Antibody variants against a Streptomyces anti-anti-sigma factor

Target, anti-anti-sigma factor from Streptomyces: MSLNSIELARQDRVAVVTLRHDIDLENGSEVTAAFQRARTESGTEATLLDLAELTFADSALLNLILLARAEHEQAQRPFVLCGPLHSAIQRLFEITGVIDILIVADTHEDGLRQLNKLLDG

Starting antibody Fv, with heavy (HC) and light (LC) chains each numbered sequentially: VH: QVQLVQSGAEVKKPGASVKVSCKASGYTLTSDGTHWVRQAPGQGLEWMGYIHAGFGITKYNEKFKGKATMTSDTSASTAYMELSSLRSDDTAVYYCARTKVLTLLLDYWGQGTTVTVSS VL: DIVMTQSPSTLSASVGDRVTITCKASQSIDDFLAWYQQKPGKAPKLLISDASTLQSGVPSRFSGSGSGTEFTLTISSLQPDDFATYFCQQDDSVPFTFGQGTKLEIK

The predicted pose of the binder on its target:
Amino acid sequence: MSLNSIELARQDRVAVVTLRHDIDLENGSEVTAAFQRARTESGTEATLLDLAELTFADSALLNLILLARAEHEQAQRPFVLCGPLHSAIQRLFEITGVIDILIVADTHEDGLRQLNKLLDG
Amino acid sequence: QVQLVQSGAEVKKPGASVKVSCKASGYTLTSDGTHWVRQAPGQGLEWMGYIHAGFGITKYNEKFKGKATMTSDTSASTAYMELSSLRSDDTAVYYCARTKVLTLLLDYWGQGTTVTVSS
Amino acid sequence: DIVMTQSPSTLSASVGDRVTITCKASQSIDDFLAWYQQKPGKAPKLLISDASTLQSGVPSRFSGSGSGTEFTLTISSLQPDDFATYFCQQDDSVPFTFGQGTKLEIK
């Protein structure tokens, strides 16, 4: 059991949500809370969802990510994901079509760069 | 109790279009996705595509892009598939099937809609 | 597209027989394979997911095995209700392709 599977941090004007290890239906309320806090984190203007250490996900997590995207869009707050995605996660995103409606940067640093570009434009 | 009820059989001439409906009960189209699968007479099953109305996801088998258009009316709990420019080789039974949230398991199927295209 | 090839195309058997249907994928699909049963005039019914996971309400005489490129569906003691056509389907990559089917007939 990991005590830090879900982490919220701040890097400049970006709220960073990190998901690690196995995230499934049992983590739903904690994930939802993290996304809500990130979207309203004082002093931040964007959210980066870091999935590089996520090794397992189910459709419940995908559903929560898509809801977070919609809530960020309504708040006019940029929302970008980053990898590198583990192969199981990459496959899940591709076959469900989720990859087509999310912005997924190759790395954490690329994700920050994309978010800063969106904020400066 | 999950159930999918499809519209009745259709007989069409080449060049026409048809819109098959799939009414869902026991779940919502905003929470669960809908696949479309066809079966030509005496043939196997062929996956046509997938739609998840809640998230605006649509995936087509490339073979059916331009032929099939999948839509939904979430307030009526009904998914639709429209086939355009019908040809005789579009004659088949067309099934809708549910998949829970974003999984790929086709666990509940409609009864099928026979579309016959003949001159 | 991943091609799924089933064998045999037709299988004749008697009640009580043990039958095995095979499905080969043109490339590795890990365990992303499902088995469906279809009776004439009816929609397919999901039997097995993830190569070996038996679905709720499916008799225990049905079992699935395999990974990678070769998979089997086994019915340990054939019953009258089991005469049907069986399809495998891969869900590893789009488009999600089906095997051509195996018709299981009474001998």
């Amino acid at each position: 059991m990991s005590l830090n599977s879900i982490e919220l941090a701040r890097q400049d004007r970006v709220a960073v949500v990190t998901l690690r290890h196995d995230i499934d239906l049992e983590n739903g309320s904690e994930v939802t809370a993290a996304f809500q806090r990130a979207r309203t984190e004082s002093g931040t203007e964007a959210t980066l969802l870091d999935l590089a250490e996520l090794t397992f996900a189910d459709s419940a997590l995908l559903n929560l990510i898509l809801l977070a995207r919609a809530e960020h869009e309504q708040a006019q707050r940029p929302f970008v994901l980053c990898g590198p995605l583990h192969s199981a996660i990459q496959r899940l995103f591709e076959i469900t079509g989720v990859i087509d409606i999310l912005i997924v940067a190759d790395t954490h640093e690329d994700g920050l760069r994309q978010l800063n570009k969106l904020l400066d434009g | 109790q999950v159930q999918l009820v499809q519209s009745g059989a259709e007989v069409k001439k080449p060049g026409a279009s048809v819109k098959v409906s799939c009414k869902a009960s026991g779940y919502t189209l905003t929470s669960d996705g809908t696949h479309w699968v066809r079966q030509a007479p005496g043939q196997g099953l062929e996956w046509m595509g997938y739609i998840h109305a809640g998230f605006g996801i649509t995936k087509y088998n490339e073979k059916f892009k331009g032929k099939a258009t999948m839509t939904s009316d979430t307030s009526a709990s009904t998914a639709y598939m429209e086939l355009s420019s019908l040809r005789s080789d579009d004659t088949a039974v067309y099934y809708c099937a549910r998949t829970k949230v974003l999984t790929l398991l086709l666990d509940y199927w409609g009864q099928g809609t026979t579309v016959t295209v003949s001159s | 597209d991943i091609v799924m090839t089933q064998s045999p195309s037709t299988l004749s058997a008697s009640v009580g027989d043990r039958v095995t249907i095979t499905c080969k994928a043109s490339q590795s699909i890990d365990d992303f394979l499902a088995w469906y049963q279809q009776k004439p005039g009816k929609a397919p019914k999901l039997l097995i997911s993830d190569a070996s996971t038996l679905q709720s309400g499916v008799p225990s005489r049905f079992s699935g095995s395999g990974s990678g490129t070769e998979f089997t569906l086994t019915i340990s003691s054939l019953q009258p209700d089991d005469f049907a056509t069986y399809f495998c389907q891969q869900d590893d990559s789009v488009p999600f392709t089906f095997g051509q089917g195996t018709k299981l007939e009474i001998k």

Nothing here is measured in an assay; all structures and effects on binding are a model's predictions.

Round 1. Problem: In the starting design, the first reference, HC Phe55 rests against target Asn63 and Leu66, and LC Phe96 against target Ile95. Is HC F55L + LC F96W a predicted upgrade or downgrade for binding? Solution: A large downgrade, with no reliable placement on the target. Shrinking one side chain or enlarging the other may spoil the fit, but the pair does not separate these effects.

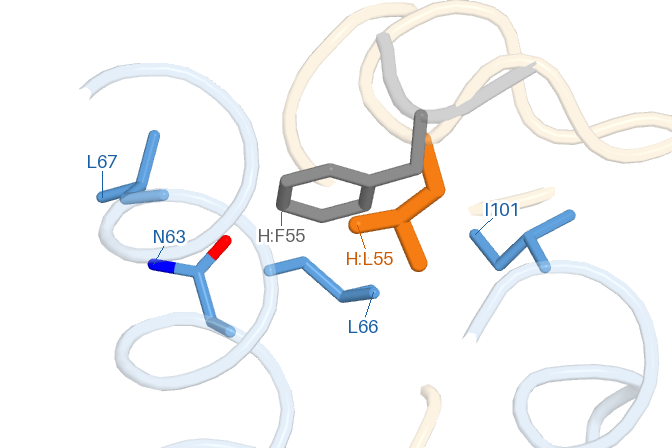
HC F55L, overlaid on the reference pose, with the old side chain gray, the new one orange and target Asn63, Leu66, Leu67 and Ile101 blue. These views use one predicted model apiece and draw its polar contacts as dashes; only those that persist from model to model count as bonds in the text.

Round 2. Problem: HC F55L + HC L102T changes the same phenylalanine and a leucine that touches target Leu62 and Thr96. Should someone ordering it expect better or worse binding than the reference? Solution: Far worse. The model cannot settle on a complex. Both mutations remove nonpolar surface, but neither can be blamed individually here.

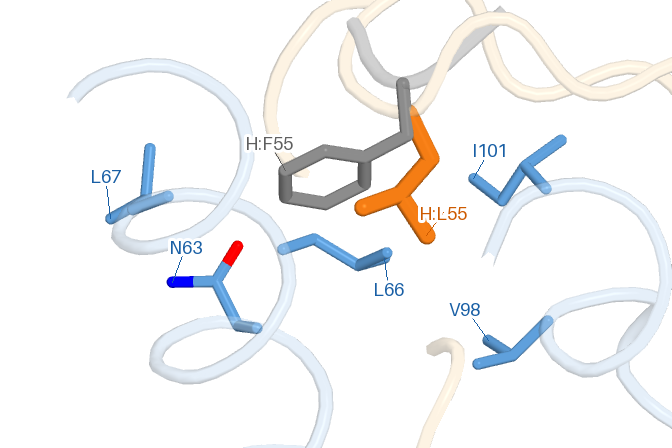
HC F55L, overlaid on the reference pose near target Asn63, Leu66 and Val98.

Round 3. Problem: HC Ile57 lies against target Gly97, Val98 and Ile101. Is HC I57T predicted to lose affinity? Solution: Yes, a great deal, and its position on the target becomes uncertain. Threonine is smaller and more polar, so this particular reference seems to depend on the isoleucine's nonpolar contacts.

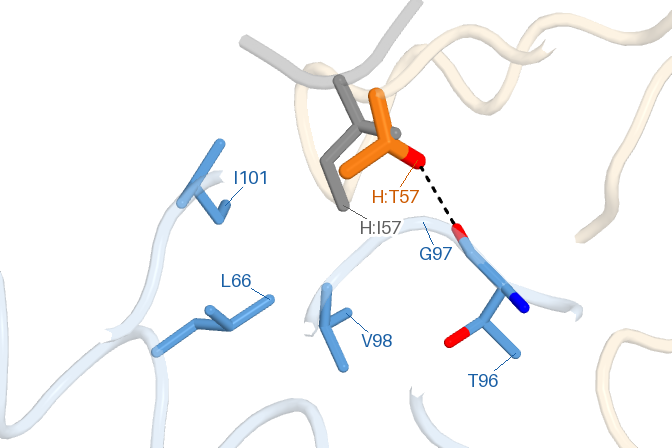
HC I57T beside target Thr96, Gly97, Val98 and Ile101.

Round 4. Problem: HC Thr99 has no consistent target contact, while LC Val94 meets target Ile95. Does the model make HC T99L + LC V94I an upgrade or a downgrade? Solution: An upgrade, and the new reference. HC Leu99 reaches target Ile95, while LC Ile94 only grazes target Glu94 and Ile95. The antibody shifts: HC Tyr50 gains a hydrogen bond to the backbone of target Gly97, and HC Phe55 adds target Leu62 and Thr96. HC Leu102 leaves target Leu62, and LC Asp92 loses its salt bridge to target Arg91. Better burial of target Ile95 may explain the gain, though neither mutation is tested alone.

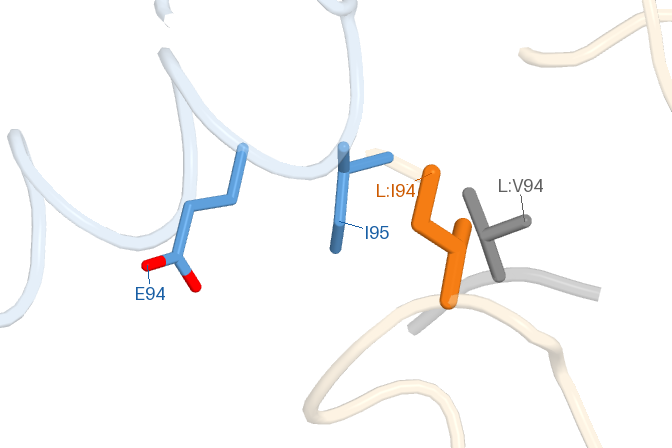
LC V94I beside target Glu94 and Ile95.

Round 5. Problem: LC Asp91 holds target Arg91 through a backbone hydrogen bond and a salt bridge. Is LC D91F expected to bind better or worse than the reference? Solution: Worse; predicted binding drops. The antibody sits differently, with the backbone of LC Phe91 hydrogen-bonded to target Lys117. An uncharged ring cannot form the salt bridge, which probably helps hold the reference in place.

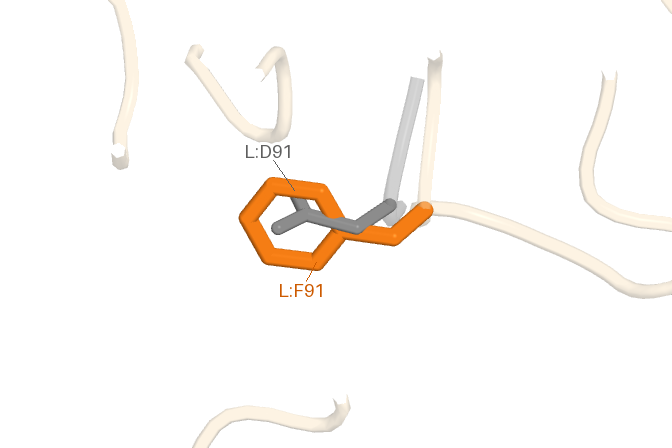
LC D91F, with the reference overlaid on the variant's pose and no target residue near enough to draw.

Round 6. Problem: LC Phe32 leans on target Arg91, and LC Ile94 brushes target Glu94 and Ile95. Does LC F32D + LC I94S lose predicted affinity? Solution: Yes, heavily, and no dependable complex emerges. Aspartate could in principle pair with arginine, but losing two hydrophobic side chains may outweigh any such attraction.

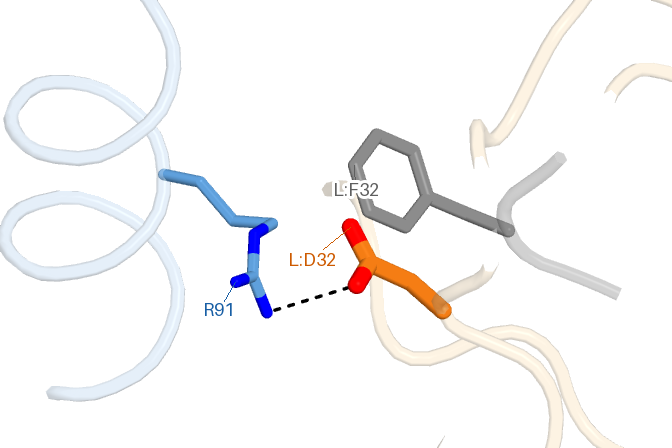
LC F32D beside target Arg91.

Round 7. Problem: HC Leu99 contacts target Ile95, and LC Phe32 contacts target Arg91. Is HC L99R + LC F32I a predicted upgrade or downgrade? Solution: A large downgrade, with no clear binding position. A charge beside target Ile95 could be costly, as could removing the flat ring from target Arg91.

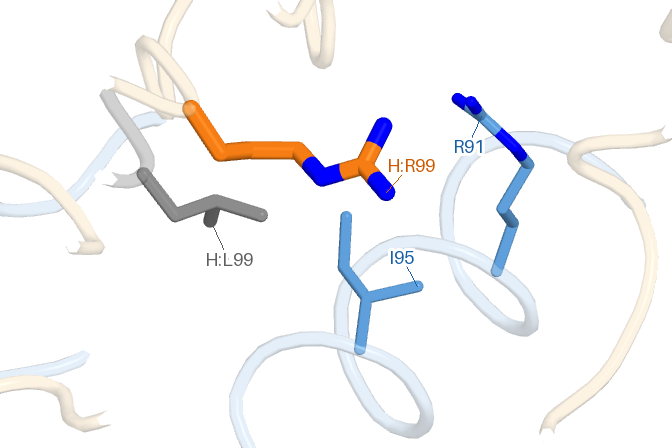
HC L99R beside target Arg91 and Ile95.

Round 8. Problem: HC Phe55 now touches target Leu62, Asn63, Leu66, Thr96 and Val98, and HC Ile57 touches target Gly97, Val98 and Ile101. Should HC F55I + HC I57L bind better or worse than the reference? Solution: Far worse, the model predicts, and it cannot place the antibody reliably. Both positions stay hydrophobic, suggesting that size or shape matters at one or both.

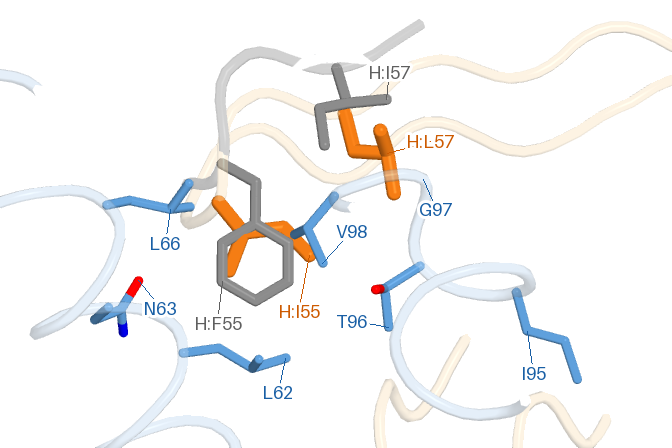
HC F55I + HC I57L, overlaid on the reference pose near target Leu62, Asn63, Leu66, Gly97 and Val98.

Round 9. Problem: HC F55L alone replaces the ring that spans target Leu62, Asn63, Leu66, Thr96 and Val98. Does modelled affinity fall? Solution: Yes, sharply, leaving no trustworthy pose. Leucine probably lacks the breadth to bridge these two stretches of the target. This mutation could also suffice to explain rounds 1 and 2.

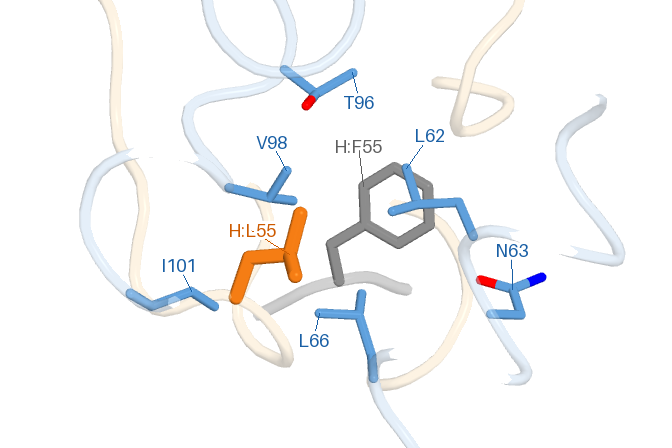
HC F55L among target Leu62, Asn63, Leu66, Thr96 and Val98.

Round 10. Problem: HC Leu99 sits against target Ile95, and LC Ile94 skims target Glu94 and Ile95. Is HC L99V + LC I94R a computed upgrade or downgrade? Solution: A large downgrade, with the complex unresolved. Valine may be too short to reach target Ile95, or arginine may fit poorly despite the nearby glutamate.

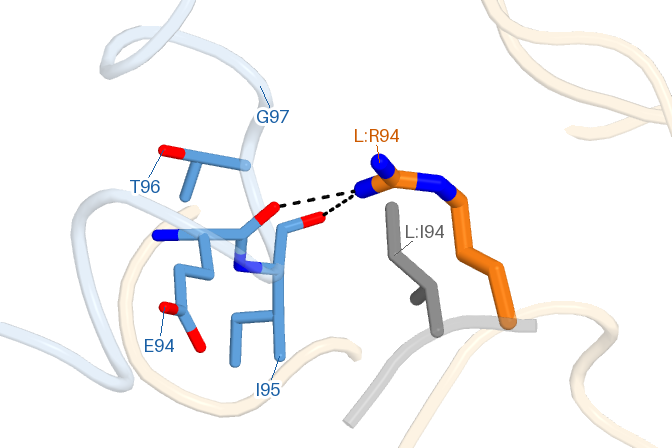
LC I94R beside target Glu94, Ile95, Thr96 and Gly97.

Round 11. Problem: HC Leu102 now rests on target Phe56. Before ordering HC L102T, should one expect better or worse binding than the reference? Solution: Better; predicted binding improves, and this becomes the reference. HC Thr102 keeps target Phe56 and adds target Asp58. A small side chain with both a methyl and a hydroxyl plausibly suits this partly aromatic, partly charged loop. Round 2 includes the same mutation, but alongside HC F55L and on an earlier reference.

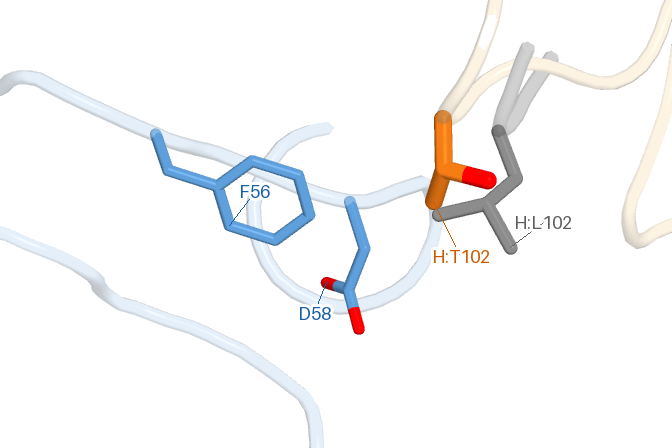
HC L102T beside target Phe56 and Asp58.

Round 12. Problem: HC Phe55 covers target Ser59 as well as its previous partners, while HC Thr58 makes no lasting target contact. Is HC F55L + HC T58I predicted to lose affinity? Solution: Yes, by a wide margin, and no convincing pose remains. Given round 9, loss of the ring is the likely cause; the effect of HC T58I itself is unknown.

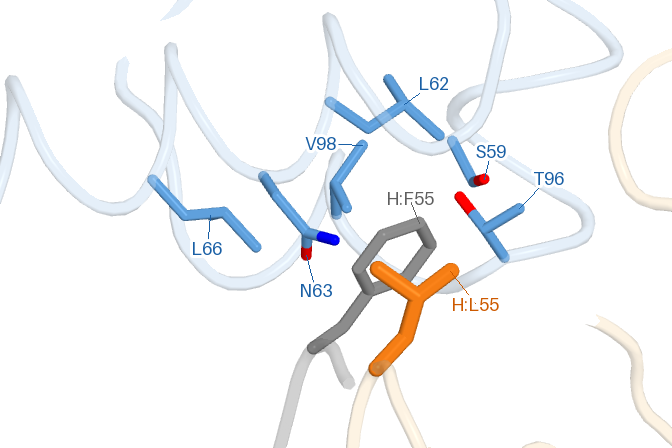
HC F55L among target Ser59, Leu62, Asn63, Leu66, Thr96 and Val98.

Round 13. Problem: LC Asp92 has only glancing contact with target Arg91 and Ile95. Is LC D92E a predicted upgrade or downgrade? Solution: Neither; it is a sideways move, and the reference stays. The backbone of LC Glu92 hydrogen-bonds to target Arg91, and LC Ile94 settles against target Ile95. These additions bring no evident benefit, perhaps because they lie at the edge of the interface.

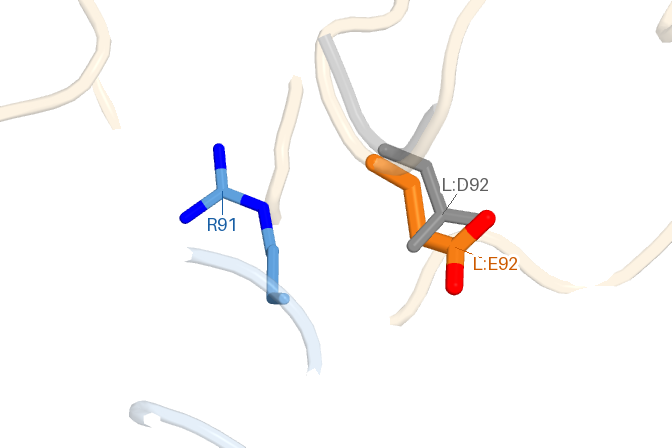
LC D92E beside target Arg91.

Round 14. Problem: HC Leu29 has no regular contact with the target, and HC Ile57 meets target Gly97, Val98 and Ile101. Is HC L29F + HC I57T expected to bind better or worse than the reference? Solution: Better in the model, and both mutations carry forward. HC Thr57 hydrogen-bonds to the backbone of target Thr96 and still touches target Gly97. HC Tyr50 gains packing against target Ile95, HC Val101 leaves target Ser59, and HC Phe29 makes no steady target contact. The contrast with round 3 suggests that threonine needs suitable surroundings, supplied by the earlier mutations or indirectly by HC Phe29.

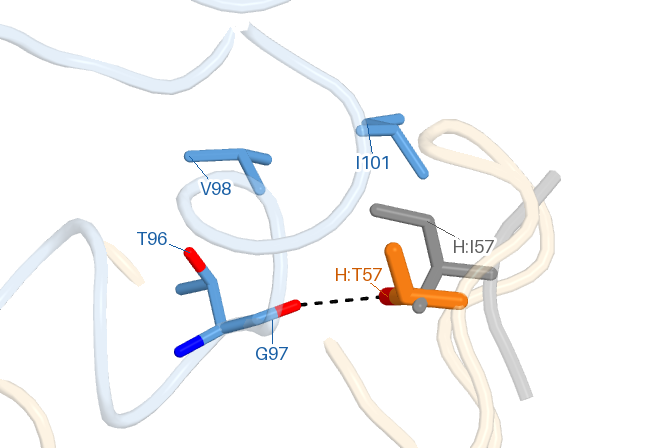
HC I57T beside target Thr96, Gly97, Val98 and Ile101.

Round 15. Problem: HC Gly54 just reaches target Asn63, and LC Asp91 makes its salt bridge and backbone hydrogen bond to target Arg91. Does HC G54R + LC D91E lose predicted affinity? Solution: Yes, the loss is large. HC Arg54 lies against target Asn63, which HC Phe55 gives up. LC Glu91 keeps the hydrogen bond but not the salt bridge. Crowding of the ring, a misplaced charge, or both may be responsible.

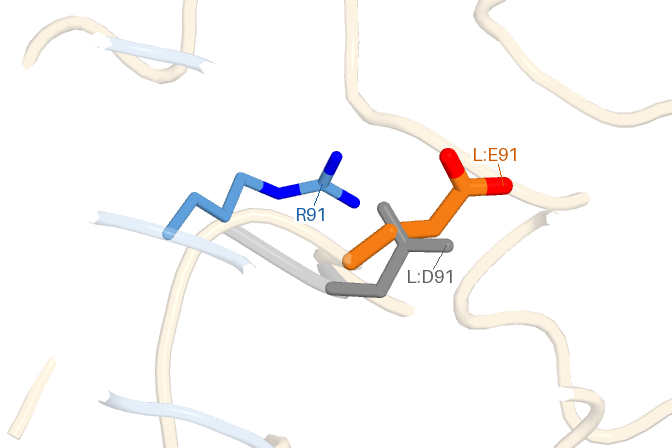
LC D91E beside target Arg91.

Round 16. Problem: LC Asp92 still only brushes target Arg91 and Ile95. Is LC D92G a modelled upgrade or downgrade? Solution: Neither, so the reference stands. Glycine keeps the same faint contacts, suggesting that the side chain contributes little here.

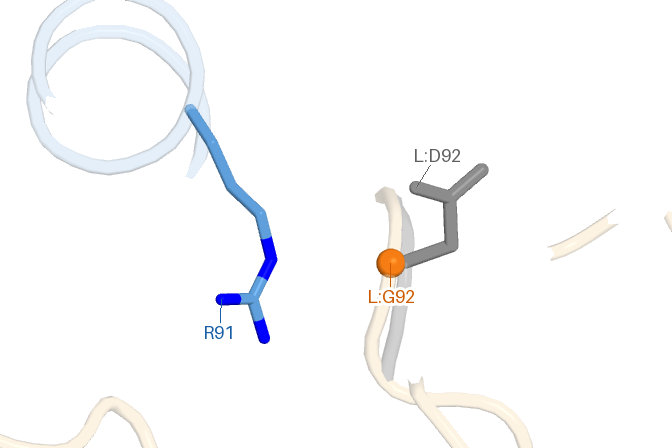
LC D92G beside target Arg91.

The best design overall carries HC L29F + HC I57T + HC T99L + HC L102T + LC V94I. It is predicted to bind far better than the start, with a confidently modelled interface.

Final sequence: VH: QVQLVQSGAEVKKPGASVKVSCKASGYTFTSDGTHWVRQAPGQGLEWMGYIHAGFGTTKYNEKFKGKATMTSDTSASTAYMELSSLRSDDTAVYYCARLKVTTLLLDYWGQGTTVTVSS VL: DIVMTQSPSTLSASVGDRVTITCKASQSIDDFLAWYQQKPGKAPKLLISDASTLQSGVPSRFSGSGSGTEFTLTISSLQPDDFATYFCQQDDSIPFTFGQGTKLEIK

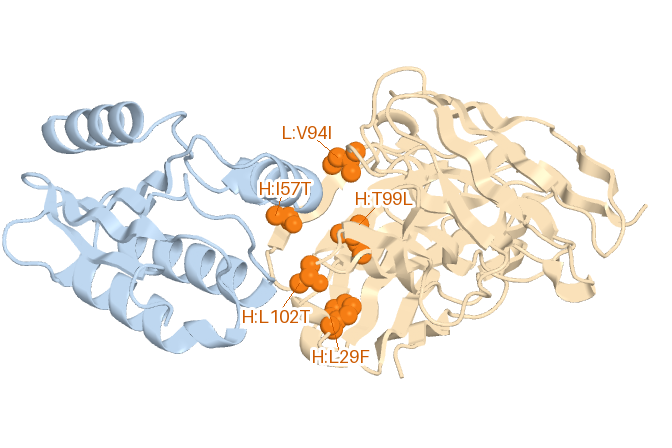
The final complex, with the target pale blue, the antibody pale orange and side chains that differ from the start as orange spheres.

The predictions favor a broad aromatic side chain at HC 55, where phenylalanine spans target Ser59, Leu62, Asn63, Leu66, Thr96 and Val98. They also favor hydrophobic cover for target Ile95, provided by HC Tyr50, HC Leu99, HC Leu104 and LC Phe96. Target Arg91 appears to prefer the short acid of LC Asp91 together with the ring of LC Phe32.

Polar groups complete the modelled site. HC Tyr50 hydrogen-bonds to the target backbone from Ile95 to Gly97, the backbone of HC Ser31 bonds to target Ser59, and HC Lys59 pairs with target Asp100. Threonine is favored at HC 102, beside target Phe56 and Asp58, but at HC 57 only in the company of the other retained mutations. LC 92 tolerates glutamate or glycine.

The predictions argue most directly against leucine at HC 55 and phenylalanine at LC 91. On the weaker evidence of paired mutations, they also discourage arginine or valine at HC 99, arginine at HC 54, glutamate at LC 91, serine or arginine at LC 94, and removing the ring at LC 32.